# Designing a minibinder against a gammaproteobacterial carrier domain

The target is a carrier domain-containing protein from Gammaproteobacteria, possibly just one domain of it.

Target sequence: MHIDEITFAVTETLASLLEVDSGSLDVERSFHEMGVDSVLIVGMSAEFEDRFGISLDPELAYQHDTVRKVSQHLYGVINQGALQALAEVSHG

Starting binder: SRAEFARELLKFLEMAHDYMLTKLGYKEVSYELLKRIYKKAKKLLKSAEEAKEVLKNPEKFEEVFEEIMNQ

A model of the two together, with the target as the first chain:
Amino acid sequence: MHIDEITFAVTETLASLLEVDSGSLDVERSFHEMGVDSVLIVGMSAEFEDRFGISLDPELAYQHDTVRKVSQHLYGVINQGALQALAEVSHG
Amino acid sequence: SRAEFARELLKFLEMAHDYMLTKLGYKEVSYELLKRIYKKAKKLLKSAEEAKEVLKNPEKFEEVFEEIMNQ
Repeated sequence: MHIDEITFAVTETLASLLEVDSGSLDVERSFHEMGVDSVLIVGMSAEFEDRFGISLDPELAYQHDTVRKVSQHLYGVINQGALQALAEVSHG
Repeated sequence: SRAEFARELLKFLEMAHDYMLTKLGYKEVSYELLKRIYKKAKKLLKSAEEAKEVLKNPEKFEEVFEEIMNQ
């Protein structure tokens, strides 16, 4: 899955949860400056787990506090998650 | 809609977070516990309409919260 597709999905999901227009979100602005709190971070990570079929560390926003950073992190997890799922099928 | 349901689930999670801190004496609530509550609420409530009903009624909120925590 391409980084641009992930960035769009993250932006769309965050905009939806904040009830703002997705075009108004700056991918470089910090979540703190956008008013994103711990509850929204948790809800967002749970929605990404469902959407991408992956497992996420709920604390990802401490290390990845912008849409760009989260999207880059998700890119690695989605590709790593696909490899992990394949390995589990091979051993099962 | 999915977006509407997710927004109502966030309201439920905010209410649950506040309830744990102010009424149940929690000092802090881990992100992992909050995520577990969110996911269980999503399965139990099933729709934005059901979530809205729970959010309007404090007694119903407490019943749902206790059911989630007992799973």

All structures and binding outcomes here are computational estimates, and none has been measured.

## Helix 2 at the acidic patch and the P58 loop

In the first step the binder is altered by K42E, and its predicted grip on the target stays about as it was. The lysine, on binder helix 2, forms salt bridges with target E47 and D50. Glutamate gives these up and puts a negative charge beside D50, which ought to be costly. However, binder R2 now pairs with target E47, which may compensate. The starting design remains the running best.

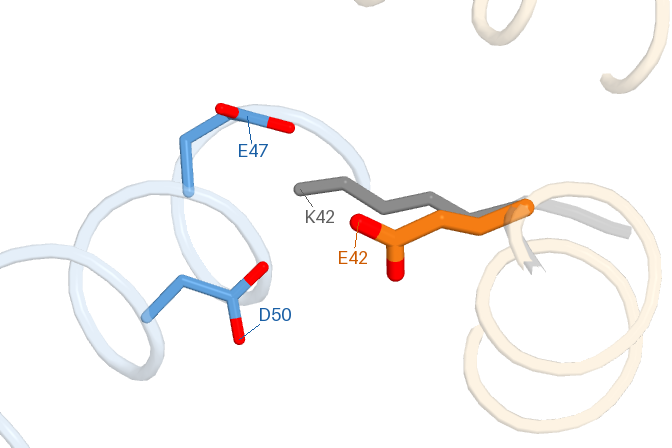
Binder change K42E beside target E47 and D50, with the old side chain in gray, the new one in orange and target residues in blue. Here and below, any dashes link polar atoms that lie close in one sampled model; only those that persist from model to model count as bonds in the text.

If Y31D is made, the binder is expected to bind about equally well. The tyrosine, also on helix 2, lies across target S38, V42, P58, E59 and Y62, and hydrogen-bonds to Y62. The much smaller aspartate keeps that bond and still reaches V42 and P58. The ring's broad coverage therefore seems to be worth little. The change is not kept.

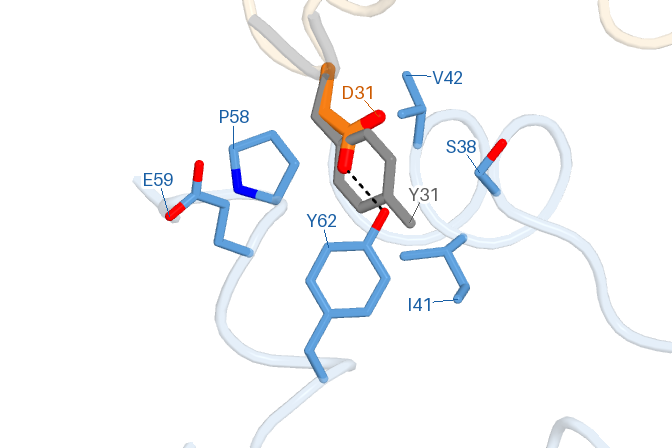
Binder change Y31D with target S38, I41, V42, P58, E59 and Y62.

## Helix 1 at the valines, and the margins of helix 2

The L13P change seems to hurt predicted binding. The leucine, on binder helix 1, rests against target V39 and V42, whereas proline reaches only V39. Binder R7 also loses its hydrogen bond to the backbone of target S16, though it gains a salt bridge with target E19. Proline has no amide hydrogen to offer a helix, so local distortion may matter more than the missing contact. Leucine stays.

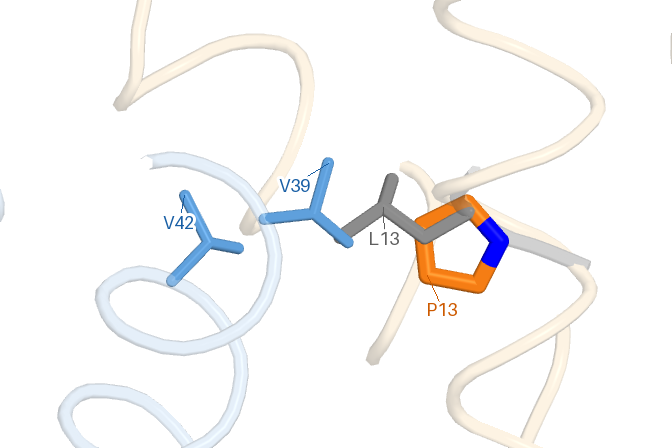
Binder change L13P next to target V39 and V42.

The likely effect of E32V is that binding gets neither stronger nor weaker. The glutamate on helix 2 leans against target P58, and valine only grazes it. A small hydrophobic side chain might suit a proline ring, but this one appears too far out to use it. The running best is unchanged.

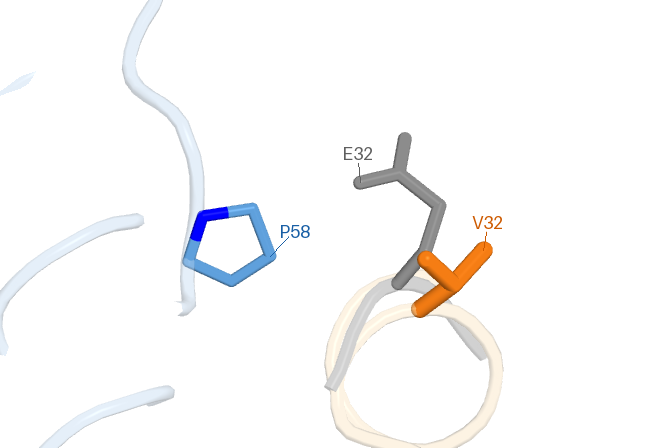
Binder change E32V near target P58.

The next step alters the binder by K42L, and its modelled grip loosens. The salt bridges to target E47 and D50 disappear, and leucine finds no lasting partner. The lost bridges cannot be the whole explanation, since K42E removes them harmlessly, and binder R2 pairs with E47 in both variants. Perhaps this position at an acidic edge prefers a polar, well-solvated side chain to a greasy one. Lysine is retained.

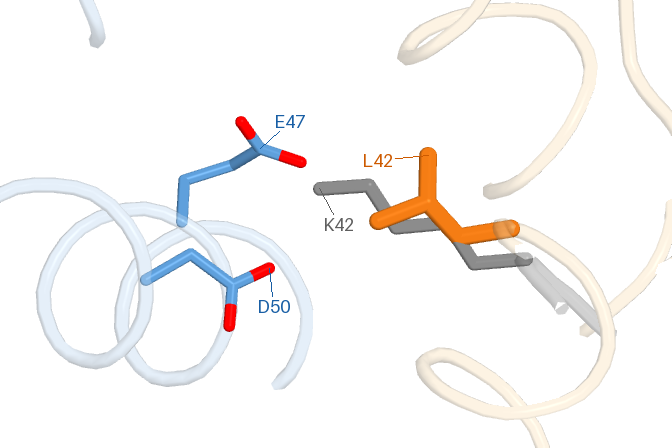
Binder change K42L beside target E47 and D50.

If L13F is made, the binder is predicted to bind far worse. Phenylalanine touches target V39 and V42 just as leucine does, but its surroundings shift. Binder L10 comes off target V39, binder K35 comes off target P58, and binder R7 loses its bond to target S16. New links from binder A3 to target S16 and binder K11 to target E19 do not rescue it. The ring is probably too bulky to let the helices seat properly, and the change is dropped.

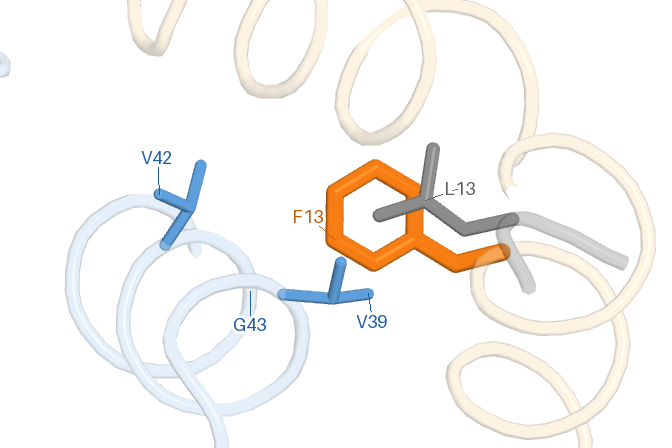
Binder change L13F against target V39, V42 and G43.

## The contact face of helix 2

The Y31V change seems to do next to nothing to predicted binding. Valine keeps the packing against target V42, P58 and E59, while giving up S38 and Y62, hydrogen bond included. Taken with Y31D, this suggests that position 31 needs neither an aromatic ring nor a bond to Y62. The starting design is still the running best.

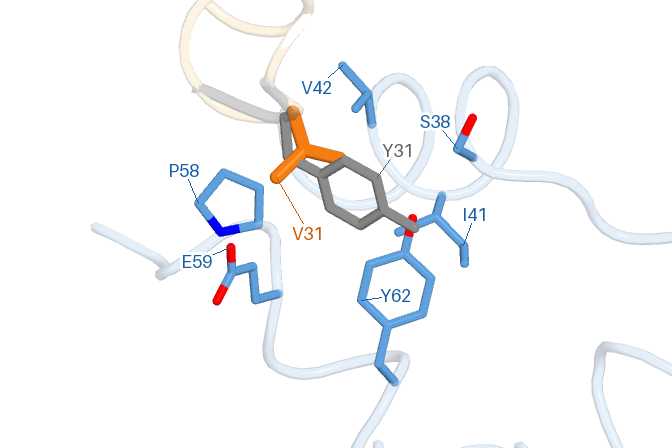
Binder change Y31V with target S38, I41, V42, P58, E59 and Y62.

The likely effect of K35L is that binding stays about the same. The lysine lies along target E49 and P58, forming a salt bridge with E49 and a hydrogen bond to the backbone of target L56. Leucine turns instead to target V42 and A46. Hydrophobic packing appears to be a fair exchange for those polar links, but the change is not carried forward.

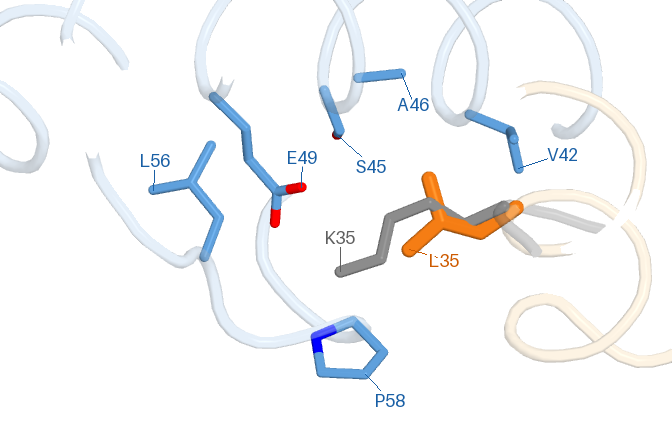
Binder change K35L among target V42, S45, A46, E49, L56 and P58.

With E32D/Y38F, the binder's computed grip is loosened. The shorter aspartate at 32 has no stable contact with target P58. Binder Y38 lies over target G43 and A46, whose tiny side chains leave room for a ring, and hydrogen-bonds to target E47. Phenylalanine keeps the packing on G43 and A46 but, lacking the hydroxyl, loses E47. Binder R7 also lets go of the target S16 backbone. This step alone cannot apportion the loss between the changes, and neither is kept.

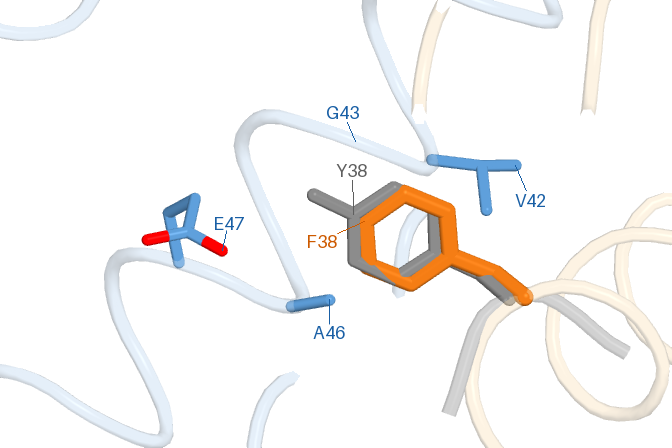
Binder change Y38F over target V42, G43, A46 and E47.

If E32D is made alone, the binder is expected to bind about as well as the running best. Aspartate merely brushes target P58, where glutamate packs against it, so this contact again looks dispensable. That points to Y38F as the likely source of the previous loss, plausibly through the missing hydrogen bond to target E47, although it is never tried by itself. E32 stays.

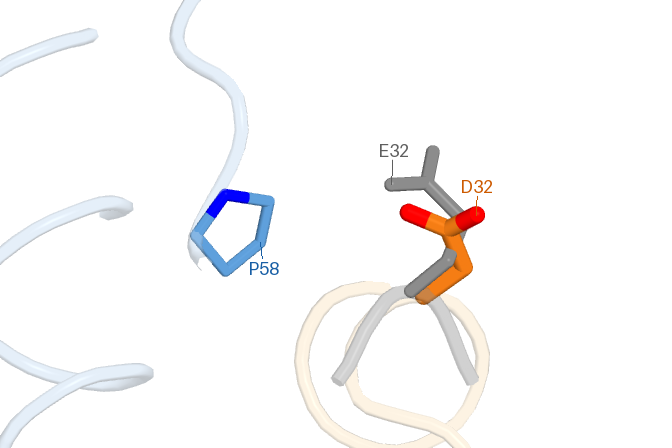
Binder change E32D near target P58.

## Across both helices

The L10S/K35F pair seems to make little difference to predicted binding. Binder L10, on helix 1, sits in a hydrophobic patch formed by target L17, V39 and L40, and serine is left just skimming V39 and L40. Phenylalanine at 35 loses the lysine's polar links but spreads over target V42, S45, A46, E49 and P58. A gain on one helix may offset a loss on the other, or both changes may be neutral. The pair is not adopted.

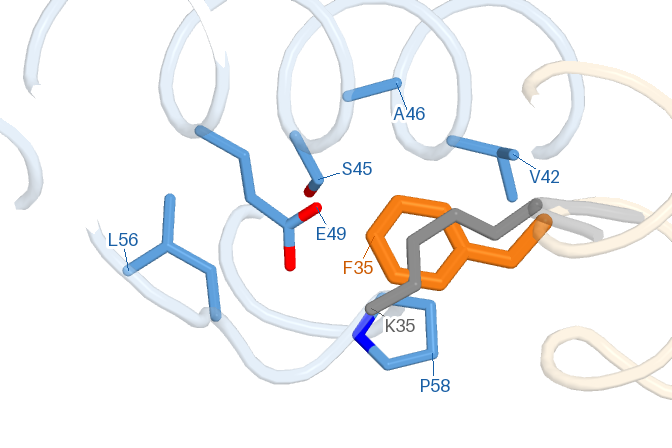
Binder change K35F among target V42, S45, A46, E49, L56 and P58.

The likely effect of R7Q/Y31N is that binding gets stronger. Glutamine at 7 preserves the hydrogen bond to the target S16 backbone and the packing on target E19, with less contact against S16 otherwise. Asparagine at 31 keeps target V42, P58 and E59 and releases S38 and Y62. Elsewhere, binder K39 gains a salt bridge to target D50, and binder A6 meets target E47. The smaller side chains may let the helices settle a little differently, but neither change can be credited alone. Both go into the new running best.

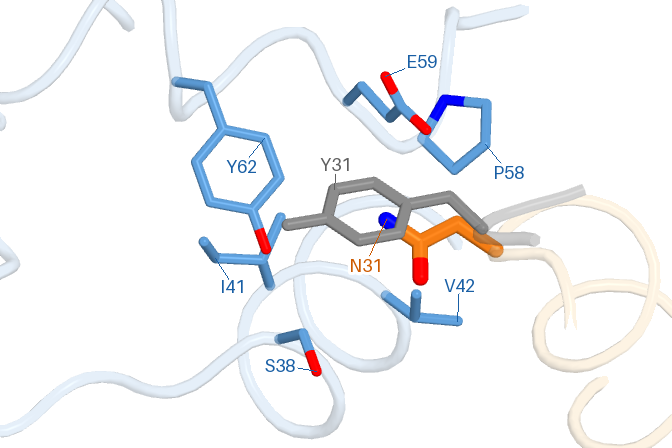
Binder change Y31N with target S38, I41, V42, P58, E59 and Y62.

## The contact face of helix 1

The new running best is altered by K11R/L13F, and its predicted grip is greatly loosened. Arginine at 11 forms a salt bridge with target E19, which the lysine hardly reaches. Phenylalanine at 13 again contacts target V39 and V42, while binder L34 loses target V42 and binder K39 loses its bridge to target D50. Since L13F alone has a similarly large effect on the starting design, crowding by the ring is the probable cause. Both changes are discarded.

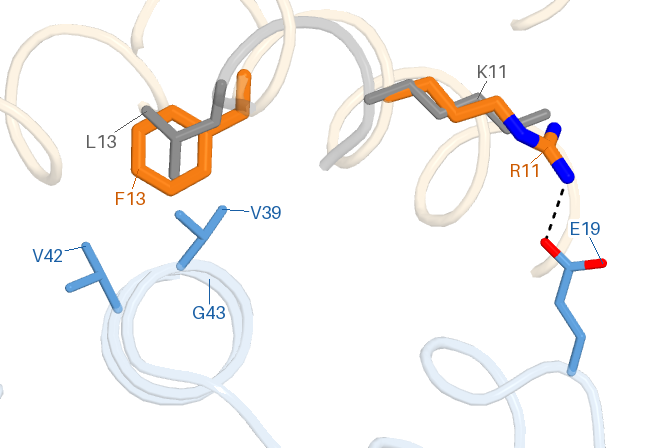
Binder changes K11R and L13F with target E19, V39, V42 and G43.

If L13D is made, the binder is predicted to bind about equally well. That is surprising, because aspartate has only glancing contact with target V39 and V42 and brings a charge to a hydrophobic surface. Helix 2 may make up the difference, as binder N31 gains a hydrogen bond to target E59 and binder K35 packs against target A46 and P58. Position 13 appears to tolerate lost packing more readily than extra bulk. The running best keeps its leucine.

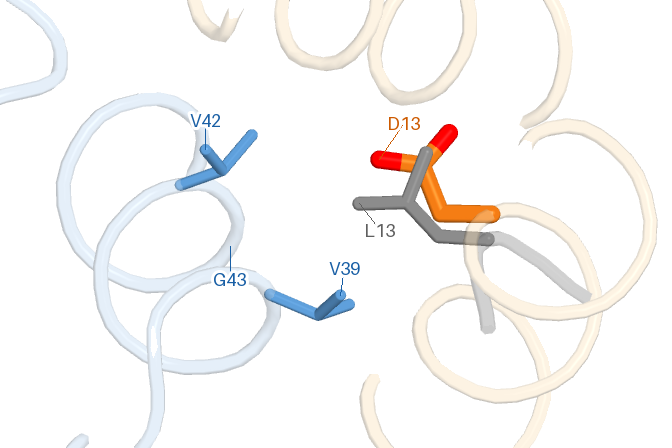
Binder change L13D next to target V39, V42 and G43.

The A6M change seems to help predicted binding. Alanine on helix 1 already touches target E47, and methionine has the same partner, while binder K35 picks up target A46. The longer, flexible side chain may cover the aliphatic stem of E47 more fully, though the contacts alone do not establish why it helps. M6 joins the running best.

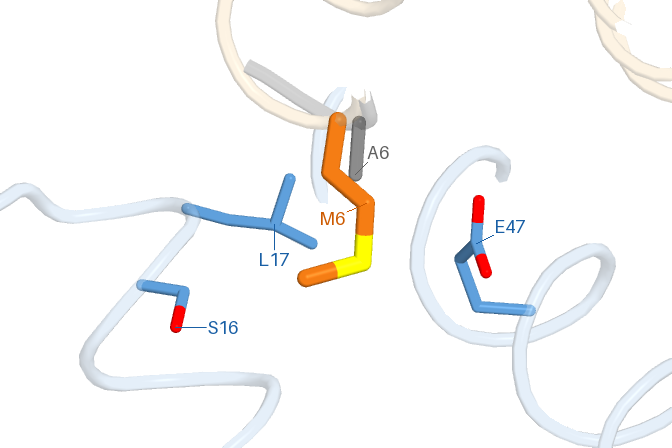
Binder change A6M with target S16, L17 and E47.

The likely effect of L13I is that binding gets stronger. Isoleucine packs against target V39 and V42, as leucine does. Farther along, binder A3 comes to rest on target S16, and binder R2 is no longer close to the like charge of target R51. Isoleucine has leucine's volume but branches nearer the backbone, so a subtly better fit is a reasonable inference. The change is kept.

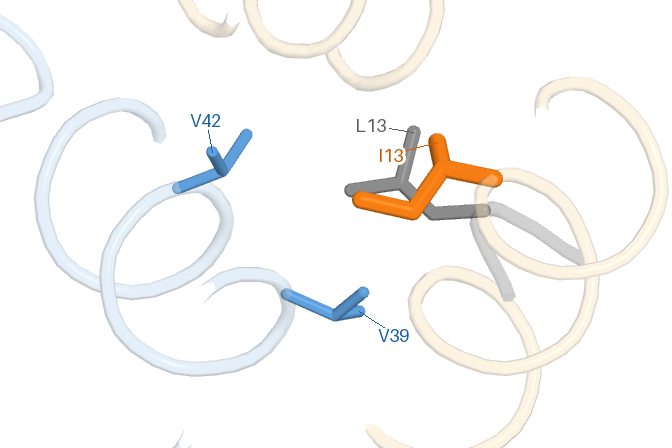
Binder change L13I against target V39 and V42.

## What the target wants

The best design overall carries A6M/R7Q/L13I/Y31N and is predicted to bind far better than the starting design.

Final binder: SRAEFMQELLKFIEMAHDYMLTKLGYKEVSNELLKRIYKKAKKLLKSAEEAKEVLKNPEKFEEVFEEIMNQ

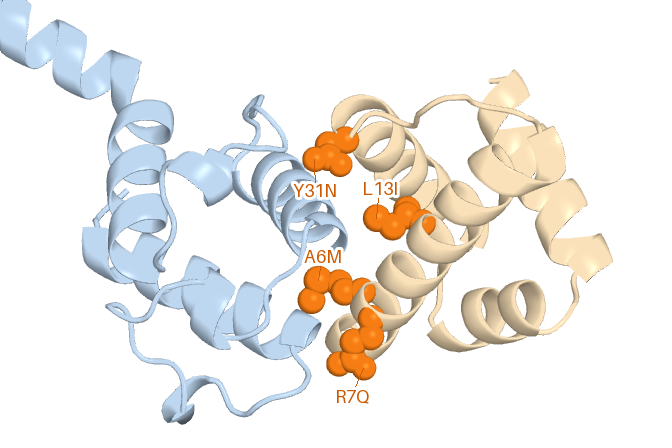
The final complex, with the target in pale blue, the binder in pale orange and side chains that differ from the start as orange spheres.

On helix 1, the predictions favor compact hydrophobic side chains over the target's L17, V39, L40 and V42. Binder L10 and I13 cover this patch, although the need for leucine at 10 is never tested alone. Position 13 is the most sensitive to shape: isoleucine does best, while proline and especially phenylalanine should be avoided. Methionine is preferred to alanine at 6, against target E47. Glutamine at 7 holds the target S16 backbone and is favored together with asparagine at 31.

On helix 2, the predictions favor keeping tyrosine at 38, with its ring over target G43 and A46 and its hydroxyl available to E47. Binder lysines 35, 39 and 42 meet the acidic edge formed by target E47, E49 and D50, but not every salt bridge appears essential. Position 35 accepts leucine, and position 42 accepts glutamate, though leucine is best avoided there. Near target P58, positions 31 and 32 are permissive, and small side chains suffice.